Editing a minibinder against 7,8-dihydroneopterin aldolase

The target is 7,8-dihydroneopterin aldolase from Actinomycetota.

Target sequence: MDYEIQFNGIRFNSKHGVYSSEKERDQLFIIDLSIVSLLEEKFNDDIDQVINYEEVFNEVKKIMDSNPVDLIETLAKQIIDSMRRFDPKSVTVTIHKPQTIMSEYSDDISVSLRQSFE

Starting binder sequence: MRNKDDYPLTITMHLKPNVTMDLLYKKKEGKAYIDIKDEDGKIVAKMFYDAKTKKLKIEKFPDDNELVLKLAEILEEYIEKNIERIVEILDN

In silico complex, binder last:
């Protein structure tokens, strides 16, 4: 049986981006994360049988607090790769930049990356 | 011993409220297929990238919505500039 863990609206202030102004000044990033995993048939309220929320958050925080990167696709891939330690069936990460420089045309830019491991 | 390197990867890029870009990367083939759509799912551009040849092809479709066309151009330019790096990220 599969189960899904969703982390919605995780907020970070970071200096990621292509433009030099983005690398000099913090921006708000909002992260949604979905992890699909196998729930064992014989579930017995054991923390070792489920994905640990705090460990997931700490992996994401470590990446978002790391040295600036140019593309949010890089962040998304790094987050997905960091989730491999939890042995997921699939991971979907969405990264929002609500303070986009394209505000004349768009309220937000987001990128979703999905990877399946089965 | 199993190898999972042939599973497709998808990127969805959303410019709120009017335009979505979907990128499907087929890692084993080294090919990316990109659709740019309006809010109704109507395709306004298609792009195809071959990582082996490093060639990007673009096909544009007519649309009477000026905002949709403008947002689509922004996504097209983003892909033209960054597709090689994006594919390298997805391959690793």
């Amino acid at each position: 049986m599969d189960y899904e863990i969703q982390f919605n609206g995780i907020r970070f202030n970071s200096k990621h981006g292509v433009y030099s102004s983005e690398k000099e000044r913090d921006q708000l990033f909002i992260i949604d994360l979905s992890i699909v995993s196998l729930l064992e048939e014989k579930f017995n309220d054991d923390i070792d049988q489920v994905i640990n929320y705090e460990e997931v958050f700490n992996e994401v925080k470590k990446i978002m607090d790391s040295n600036p990167v140019d593309l949010i696709e890089t962040l998304a891939k790094q987050i997905i790769d960091s989730m491999r330690r939890f042995d997921p069936k699939s991971v979907t990460v969405t990264i929002h930049k609500p303070q986009t420089i394209m505000s004349e045309y768009s309220d937000d830019i987001s990128v979703s990356l999905r990877q399946s491991f089965e | 011993m199993r190898n999972k390197d042939d599973y497709p990867l998808t990127i969805t890029m959303h410019l709120k409220p009017n335009v979505t870009m979907d990128l499907l990367y087929k890692k084993k083939e080294g090919k990316a297929y990109i659709d740019i759509k309006d809010e109704d799912g109507k395709i306004v551009a298609k792009m195809f990238y071959d990582a082996k040849t490093k060639k990007l092809k673009i096909e544009k479709f007519p649309d009477d919505n000026e905002l949709v066309l403008k947002l689509a151009e922004i996504l097209e330019e983003y892909i033209e500039k960054n597709i090689e790096r994006i594919v390298e990220i997805l391959d690793n």

All structures and binding effects here are model predictions, so experiments might show something different.

What does Y33F+Y78H+D91N do to the starting binder? Its helix residue Tyr78 lies against target Leu71 and Glu73 and hydrogen bonds to the latter, while binder Tyr33 and Asp91 make no lasting target contact.

Prediction: This design is a better predicted binder and becomes the current lead. His78 keeps the hydrogen bond but gives up the packing, and Phe33 and Asn91 stay off the target. The contacts do not explain the gain, and no single edit can be credited.

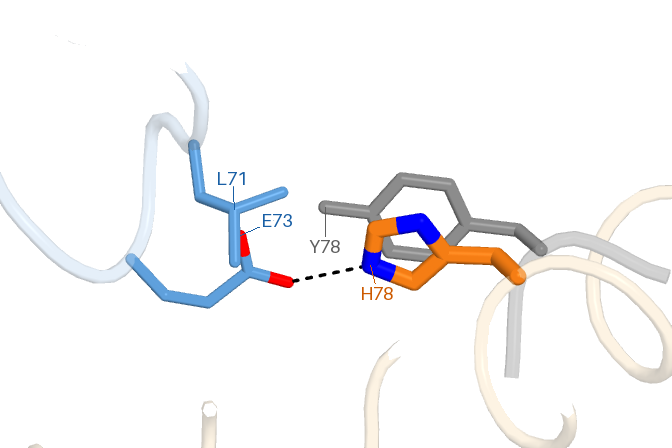
Y78H beside target Leu71 and Glu73, with the old side chain in gray, the new one in orange and target residues in blue. Only one of the repeated predictions is pictured each time, with dashes for its possible hydrogen bonds; the text counts only contacts that most of the models share.

How does M13K affect the current lead? Met13, in the binder's first strand, rests on target Val111.

Prediction: The design is predicted to bind far worse and is dropped. No reliable pose emerges, but a charged lysine is probably costly to bury against a hydrophobic valine.

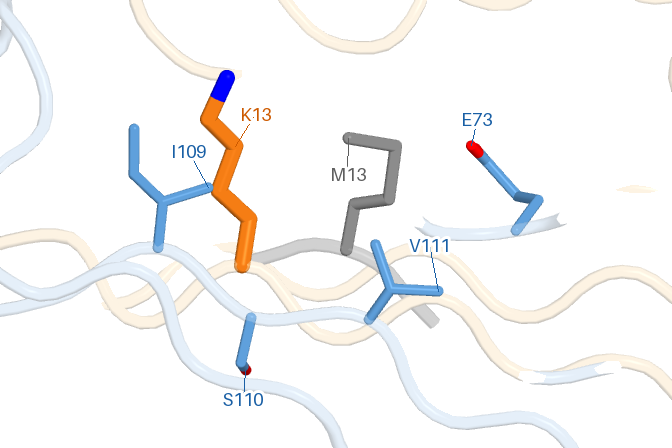
M13K with target Glu73, Ile109, Ser110 and Val111.

What happens with L90W? Leu90, near the end of the binder's helix, touches target Leu113.

Prediction: This is a poorer predicted binder, so Leu90 stays. Its placement on the target is uncertain. Tryptophan may be too bulky for a space that suits leucine.

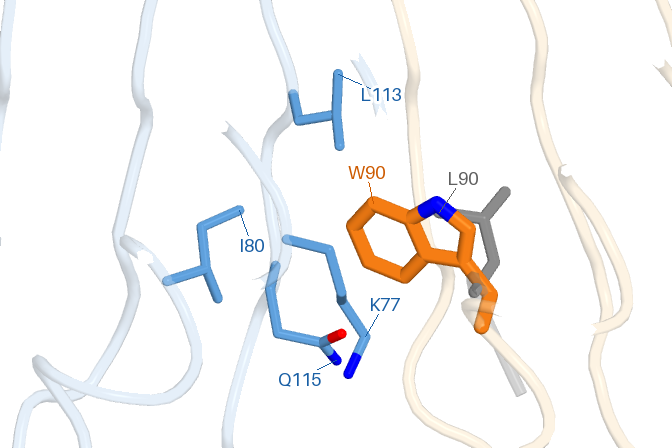
L90W with target Lys77, Ile80, Leu113 and Gln115.

What follows from T10S? Binder Thr10 pairs with target Arg114 through backbone hydrogen bonding, as neighboring strands do in a sheet.

Prediction: The design is predicted to bind better and takes over as the current lead. Ser10 keeps the pairing. Binder Tyr7 and Pro8 add backbone bonds to target Arg114 and Ser116, respectively, and binder Ile11 now meets target Leu113. Removing threonine's methyl group may let the strands settle together more closely.

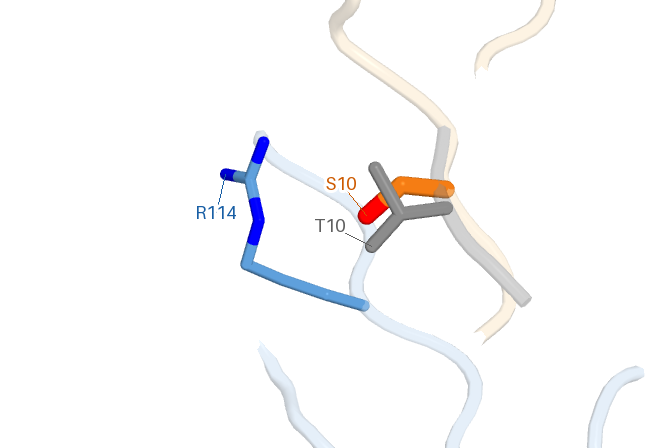
T10S beside target Arg114.

How does P8V+L15F+I86R fare? Binder Pro8 pairs with the backbone of target Ser116, the loop residue Leu15 contacts target Ile109, and the helix residue Ile86 leans on target Glu73.

Prediction: It is a far poorer predicted binder, and the edits are discarded. With no dependable pose, the cause is unclear. Arginine might seem a natural partner for Glu73, but any benefit fails to offset the combined changes.

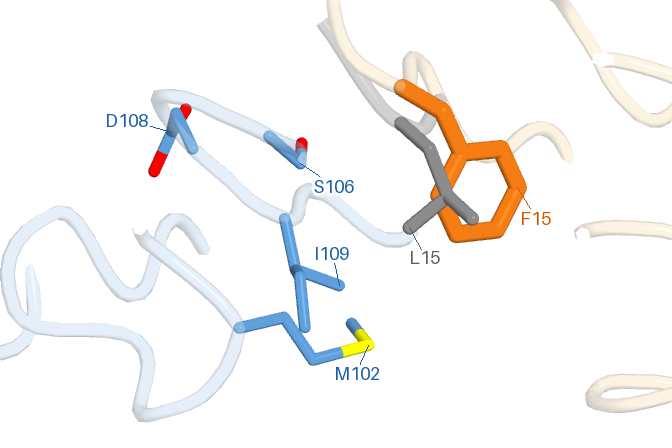
L15F with target Met102, Ser106, Asp108 and Ile109, the variant laid onto the earlier design's pose.

What is the effect of L9F+I11T+L67M? Binder Leu9, Ile11 and Leu67 touch target Gln115, Leu113 and Tyr105, respectively.

Prediction: The design is predicted to bind far worse, leaving the current lead in place. Phe9 spreads onto target Lys77 and Leu113, and Thr11 and Met67 keep the old partners, but binder Tyr7 loses its backbone bond to target Arg114. Crowding at position 9 or polarity at position 11 could be responsible.

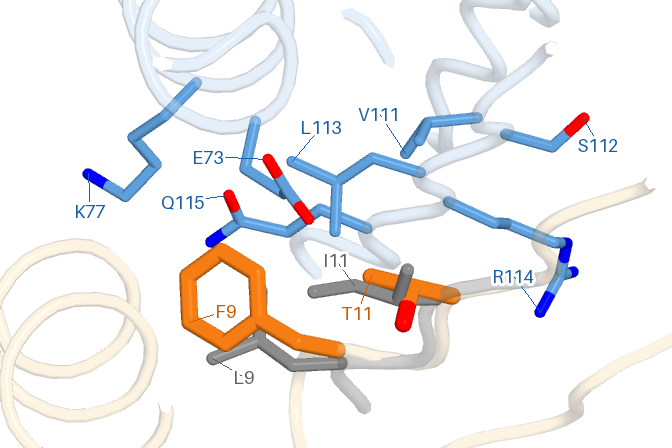
L9F+I11T with target residues including Lys77, Val111, Leu113 and Gln115.

What does R2L do? Arg2 sits in the binder's opening loop and has no persistent contact with the target.

Prediction: A poorer predicted binder results, and Arg2 is kept. Leu2 also stays off the target, yet binder Tyr7 loses its bond to target Arg114 and binder Lys16 stops packing on target Asp108. Any effect is presumably indirect.

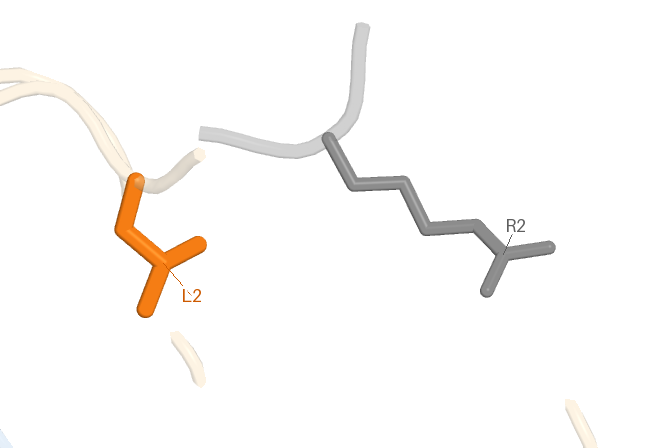
R2L, with the old binder laid onto the new pose and no target residue near enough to draw.

How does I11L+K16R+L67E compare with the current lead? Binder Ile11 touches target Leu113, and binder Leu67 touches target Tyr105. Binder Lys16 makes backbone bonds with target Ser106, Asp107 and Asp108.

Prediction: This design is predicted to bind worse and is set aside. Leu11 reaches target Glu73 and Val111 as well, but Arg16 only grazes the target loop and Glu67 leaves Tyr105. Losing the hold on that loop probably outweighs the added packing.

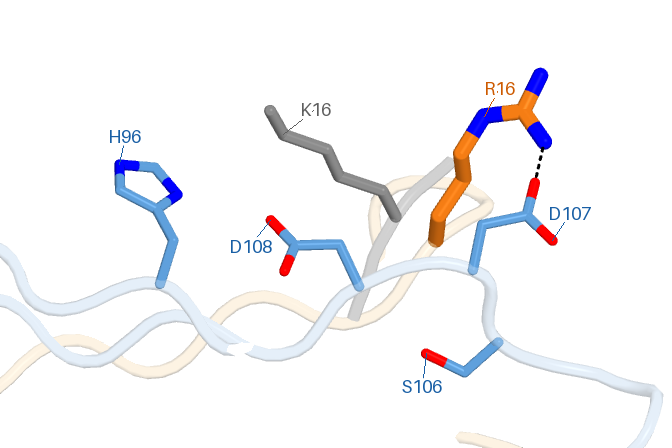
K16R with target His96, Ser106, Asp107 and Asp108.

What comes of P8E+M13I+R85K? Binder Pro8 pairs with target Ser116, and binder Met13 rests on target Val111. Binder Arg85 forms a salt bridge with target Asp70 and lies against target Leu71.

Prediction: The design is predicted to bind about as well as the current lead, which is retained. The pose shifts, and Glu8 gains a backbone pairing and a salt bridge with target Arg114. However, Ile13 hardly reaches the target and Lys85 lacks the bridge to Asp70, so gains and losses may cancel.

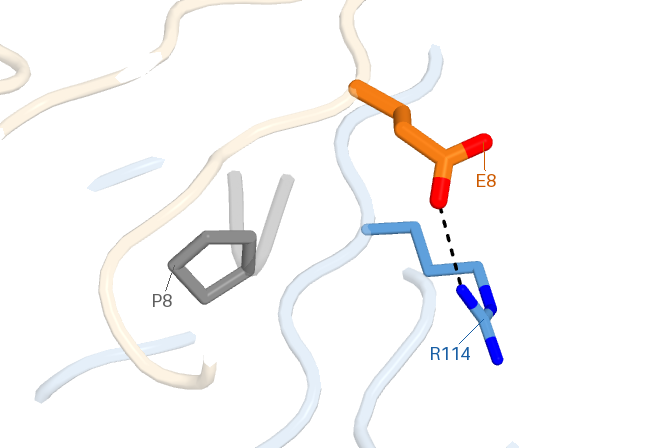
P8E beside target Arg114, with the old binder laid onto the new pose.

What does S10T+F33Y+H78Y do? These edits restore three starting residues. Binder Ser10 pairs with target Arg114, His78 hydrogen bonds to target Glu73, and Phe33 has no lasting target contact.

Prediction: The result is a far poorer predicted binder and is not kept. Tyr78 bonds to and packs against Glu73, and Thr10 still pairs with Arg114, but the strand contacts that arrived with Ser10 disappear. That fits a preference for serine, though the other reversions may contribute.

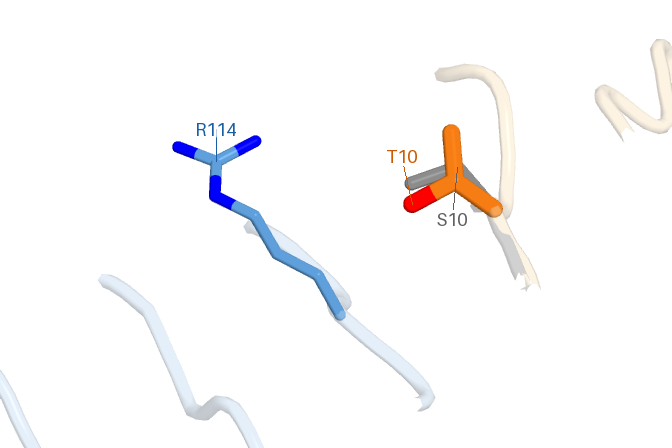
S10T beside target Arg114.

What happens with P8D alone? Binder Pro8 is again paired with the backbone of target Ser116.

Prediction: The design is predicted to bind worse, so the current lead stands. Asp8 only brushes target Arg114, Gln115 and Ser116, and binder Tyr7 loses its backbone bond. In this pose, aspartate seems to give up proline's pairing without finding a firm partner.

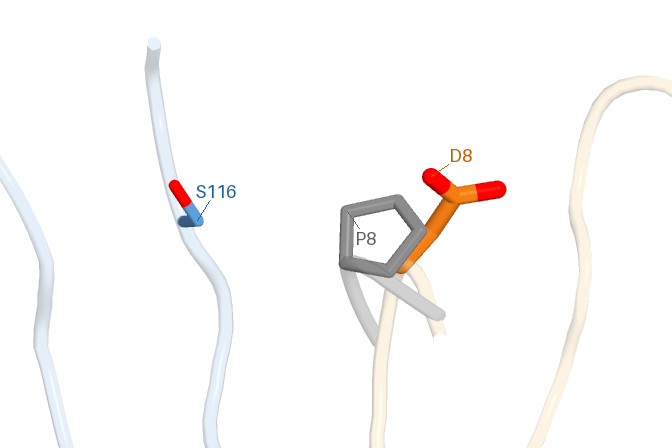
P8D beside target Ser116.

How does P8D+L71K+H78Y fare? Binder Pro8 pairs with target Ser116, binder Leu71 sits on target Tyr105, and binder His78 hydrogen bonds to target Glu73.

Prediction: This is a better predicted binder, and all three edits pass into the current lead. The pose shifts so that Asp8 replaces Ser10 as the backbone partner of target Arg114, and it adds a salt bridge there. Lys71 lies on Tyr105 and bonds to its backbone, while Tyr78 both bonds to and packs against Glu73. Since P8D alone was unfavorable, the helix edits may support a strand alignment in which aspartate is useful.

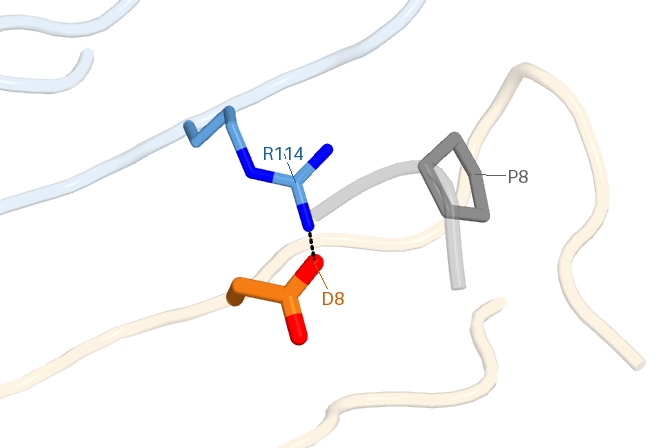
P8D beside target Arg114, with the old binder laid onto the new pose.

What is the effect of R2K+H14K+L15K? Binder Arg2 now lies near the similarly charged target Arg114. Binder His14 bonds to target Ser106, Asp108 and Ser110, and binder Leu15 covers target Tyr105, Ser106 and Asp107.

Prediction: The design is an equally good predicted binder, and the current lead is unchanged. Lys2 leaves the like charges close together. Lys14 loses Ser110 but pairs with target Asp107, and Lys15 keeps its packing while bonding to the backbone of target Ser103 and Glu104. This acidic, polar loop appears to tolerate flexible, positive side chains.

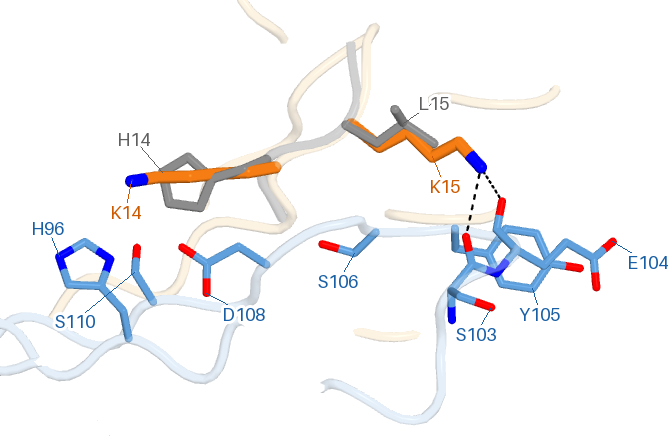
H14K+L15K with target residues including Ser103, Glu104, Tyr105, Ser106, Asp108 and Ser110.

What does I11K do? In the current lead's pose, binder Ile11 rests on target Val111.

Prediction: It is predicted to bind worse, and Ile11 remains. Lys11 still touches Val111 and forms a salt bridge with target Glu73. That bridge probably cannot repay the cost of placing a charge in a hydrophobic site.

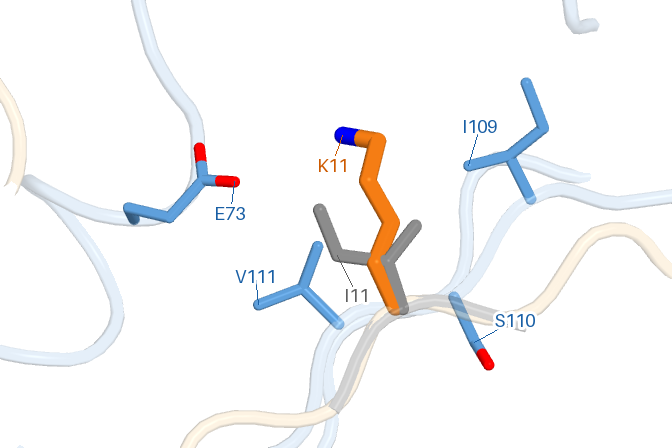
I11K with target Glu73, Ile109, Ser110 and Val111.

What follows from N18G? Asn18 is a binder loop residue without any sustained target contact.

Prediction: The design is a better predicted binder and becomes the current lead. Gly18 stays off the target, but nearby binder Met13 and His14 trade contacts with target Ser106 for Asp107, and binder Leu15 gains a backbone bond to Asp107. Glycine's backbone freedom may help the two loops fit together.

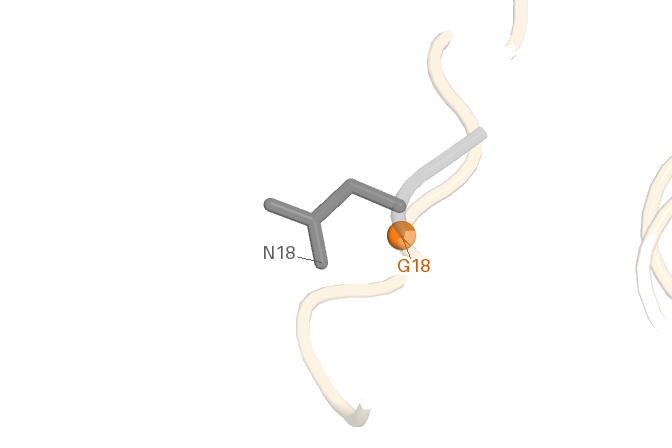
N18G, with no target residue near enough to draw.

How does L15F fare on its own? Binder Leu15 lies against target Asp107 and bonds to it through the backbone.

Prediction: This design is predicted to bind far worse and is dropped. Phe15 moves onto target Met102, Tyr105, Ser106 and Ile109. The pose shifts, returning binder Ser10 to target Arg114 and pulling binder Lys4 from target Phe117 and Glu118. Since lysine was tolerated here in combination, the likely difficulty is the rigid, bulky ring.

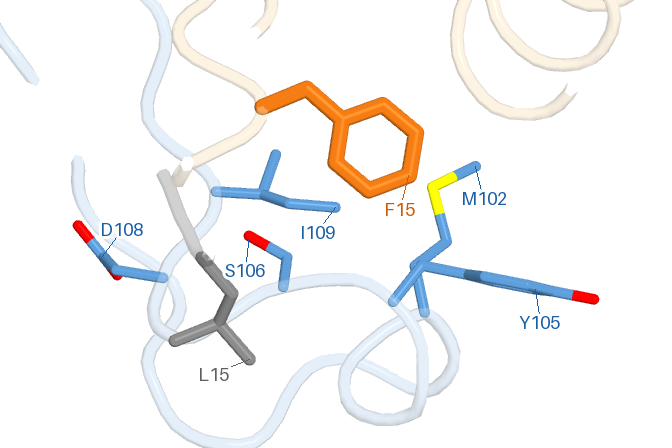
L15F with target Met102, Tyr105, Ser106, Asp108 and Ile109, the old binder laid onto the new pose.

What comes of R2Q+K70R+K71G? Binder Arg2 is near target Arg114. Binder Lys70 and Lys71 both touch target Tyr105 and form salt bridges with target Glu104 and Asp107, respectively.

Prediction: A far poorer predicted binder emerges, so the edits are not kept. Gln2 hydrogen bonds to Arg114, but neither Arg70 nor Gly71 holds the target. The lost packing and salt bridges are the likely cause, and glycine may also weaken the helix.

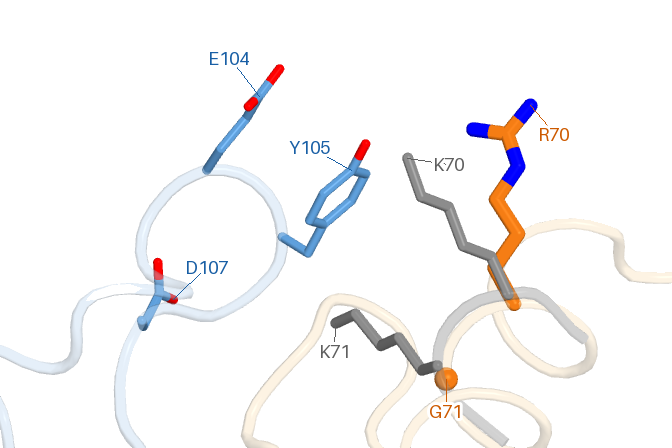
K70R+K71G with target Glu104, Tyr105 and Asp107.

The best design overall is the one reached with N18G. It carries P8D+T10S+N18G+Y33F+L71K+D91N, has a confidently modelled interface, and is predicted to bind far better than the start.

Final binder sequence: MRNKDDYDLSITMHLKPGVTMDLLYKKKEGKAFIDIKDEDGKIVAKMFYDAKTKKLKIEKFPDDNELVLKKAEILEEYIEKNIERIVEILNN

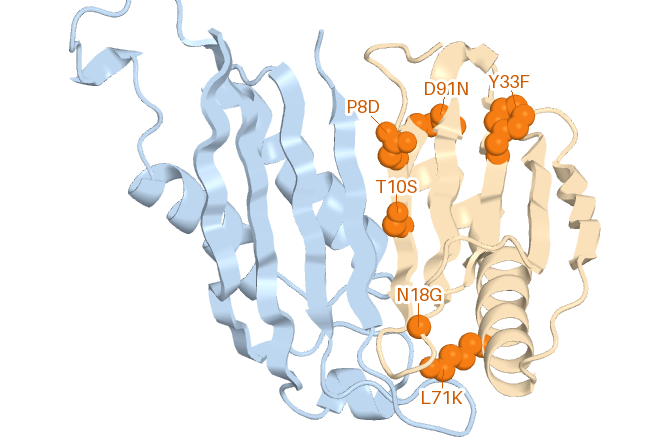
The final complex, with the target in pale blue, the binder in pale orange and side chains that differ from the start as orange spheres.

For this target, the predictions favor a binder strand whose positions 8, 10, 12 and 14 pair with the backbone of target Arg114, Ser112, Ser110 and Asp108. They favor serine at 10, and aspartate at 8 when the pose lets it reach Arg114. Binder positions 9, 11 and 13 suit moderately sized hydrophobic side chains facing target Leu113, Val111 and Ile109, and glycine suits the loop at 18.

On the binder's helix, the favored design sets Lys70 and Lys71 against target Tyr105 and its acidic neighbors, Tyr78 against target Glu73, Arg85 against target Asp70, and Leu90 against target Leu113, though several of these were varied only in combination. The predictions argue against lysine at 11 or 13, large rings at 15 or 90, and edits that loosen the hold on the target loop around Tyr105.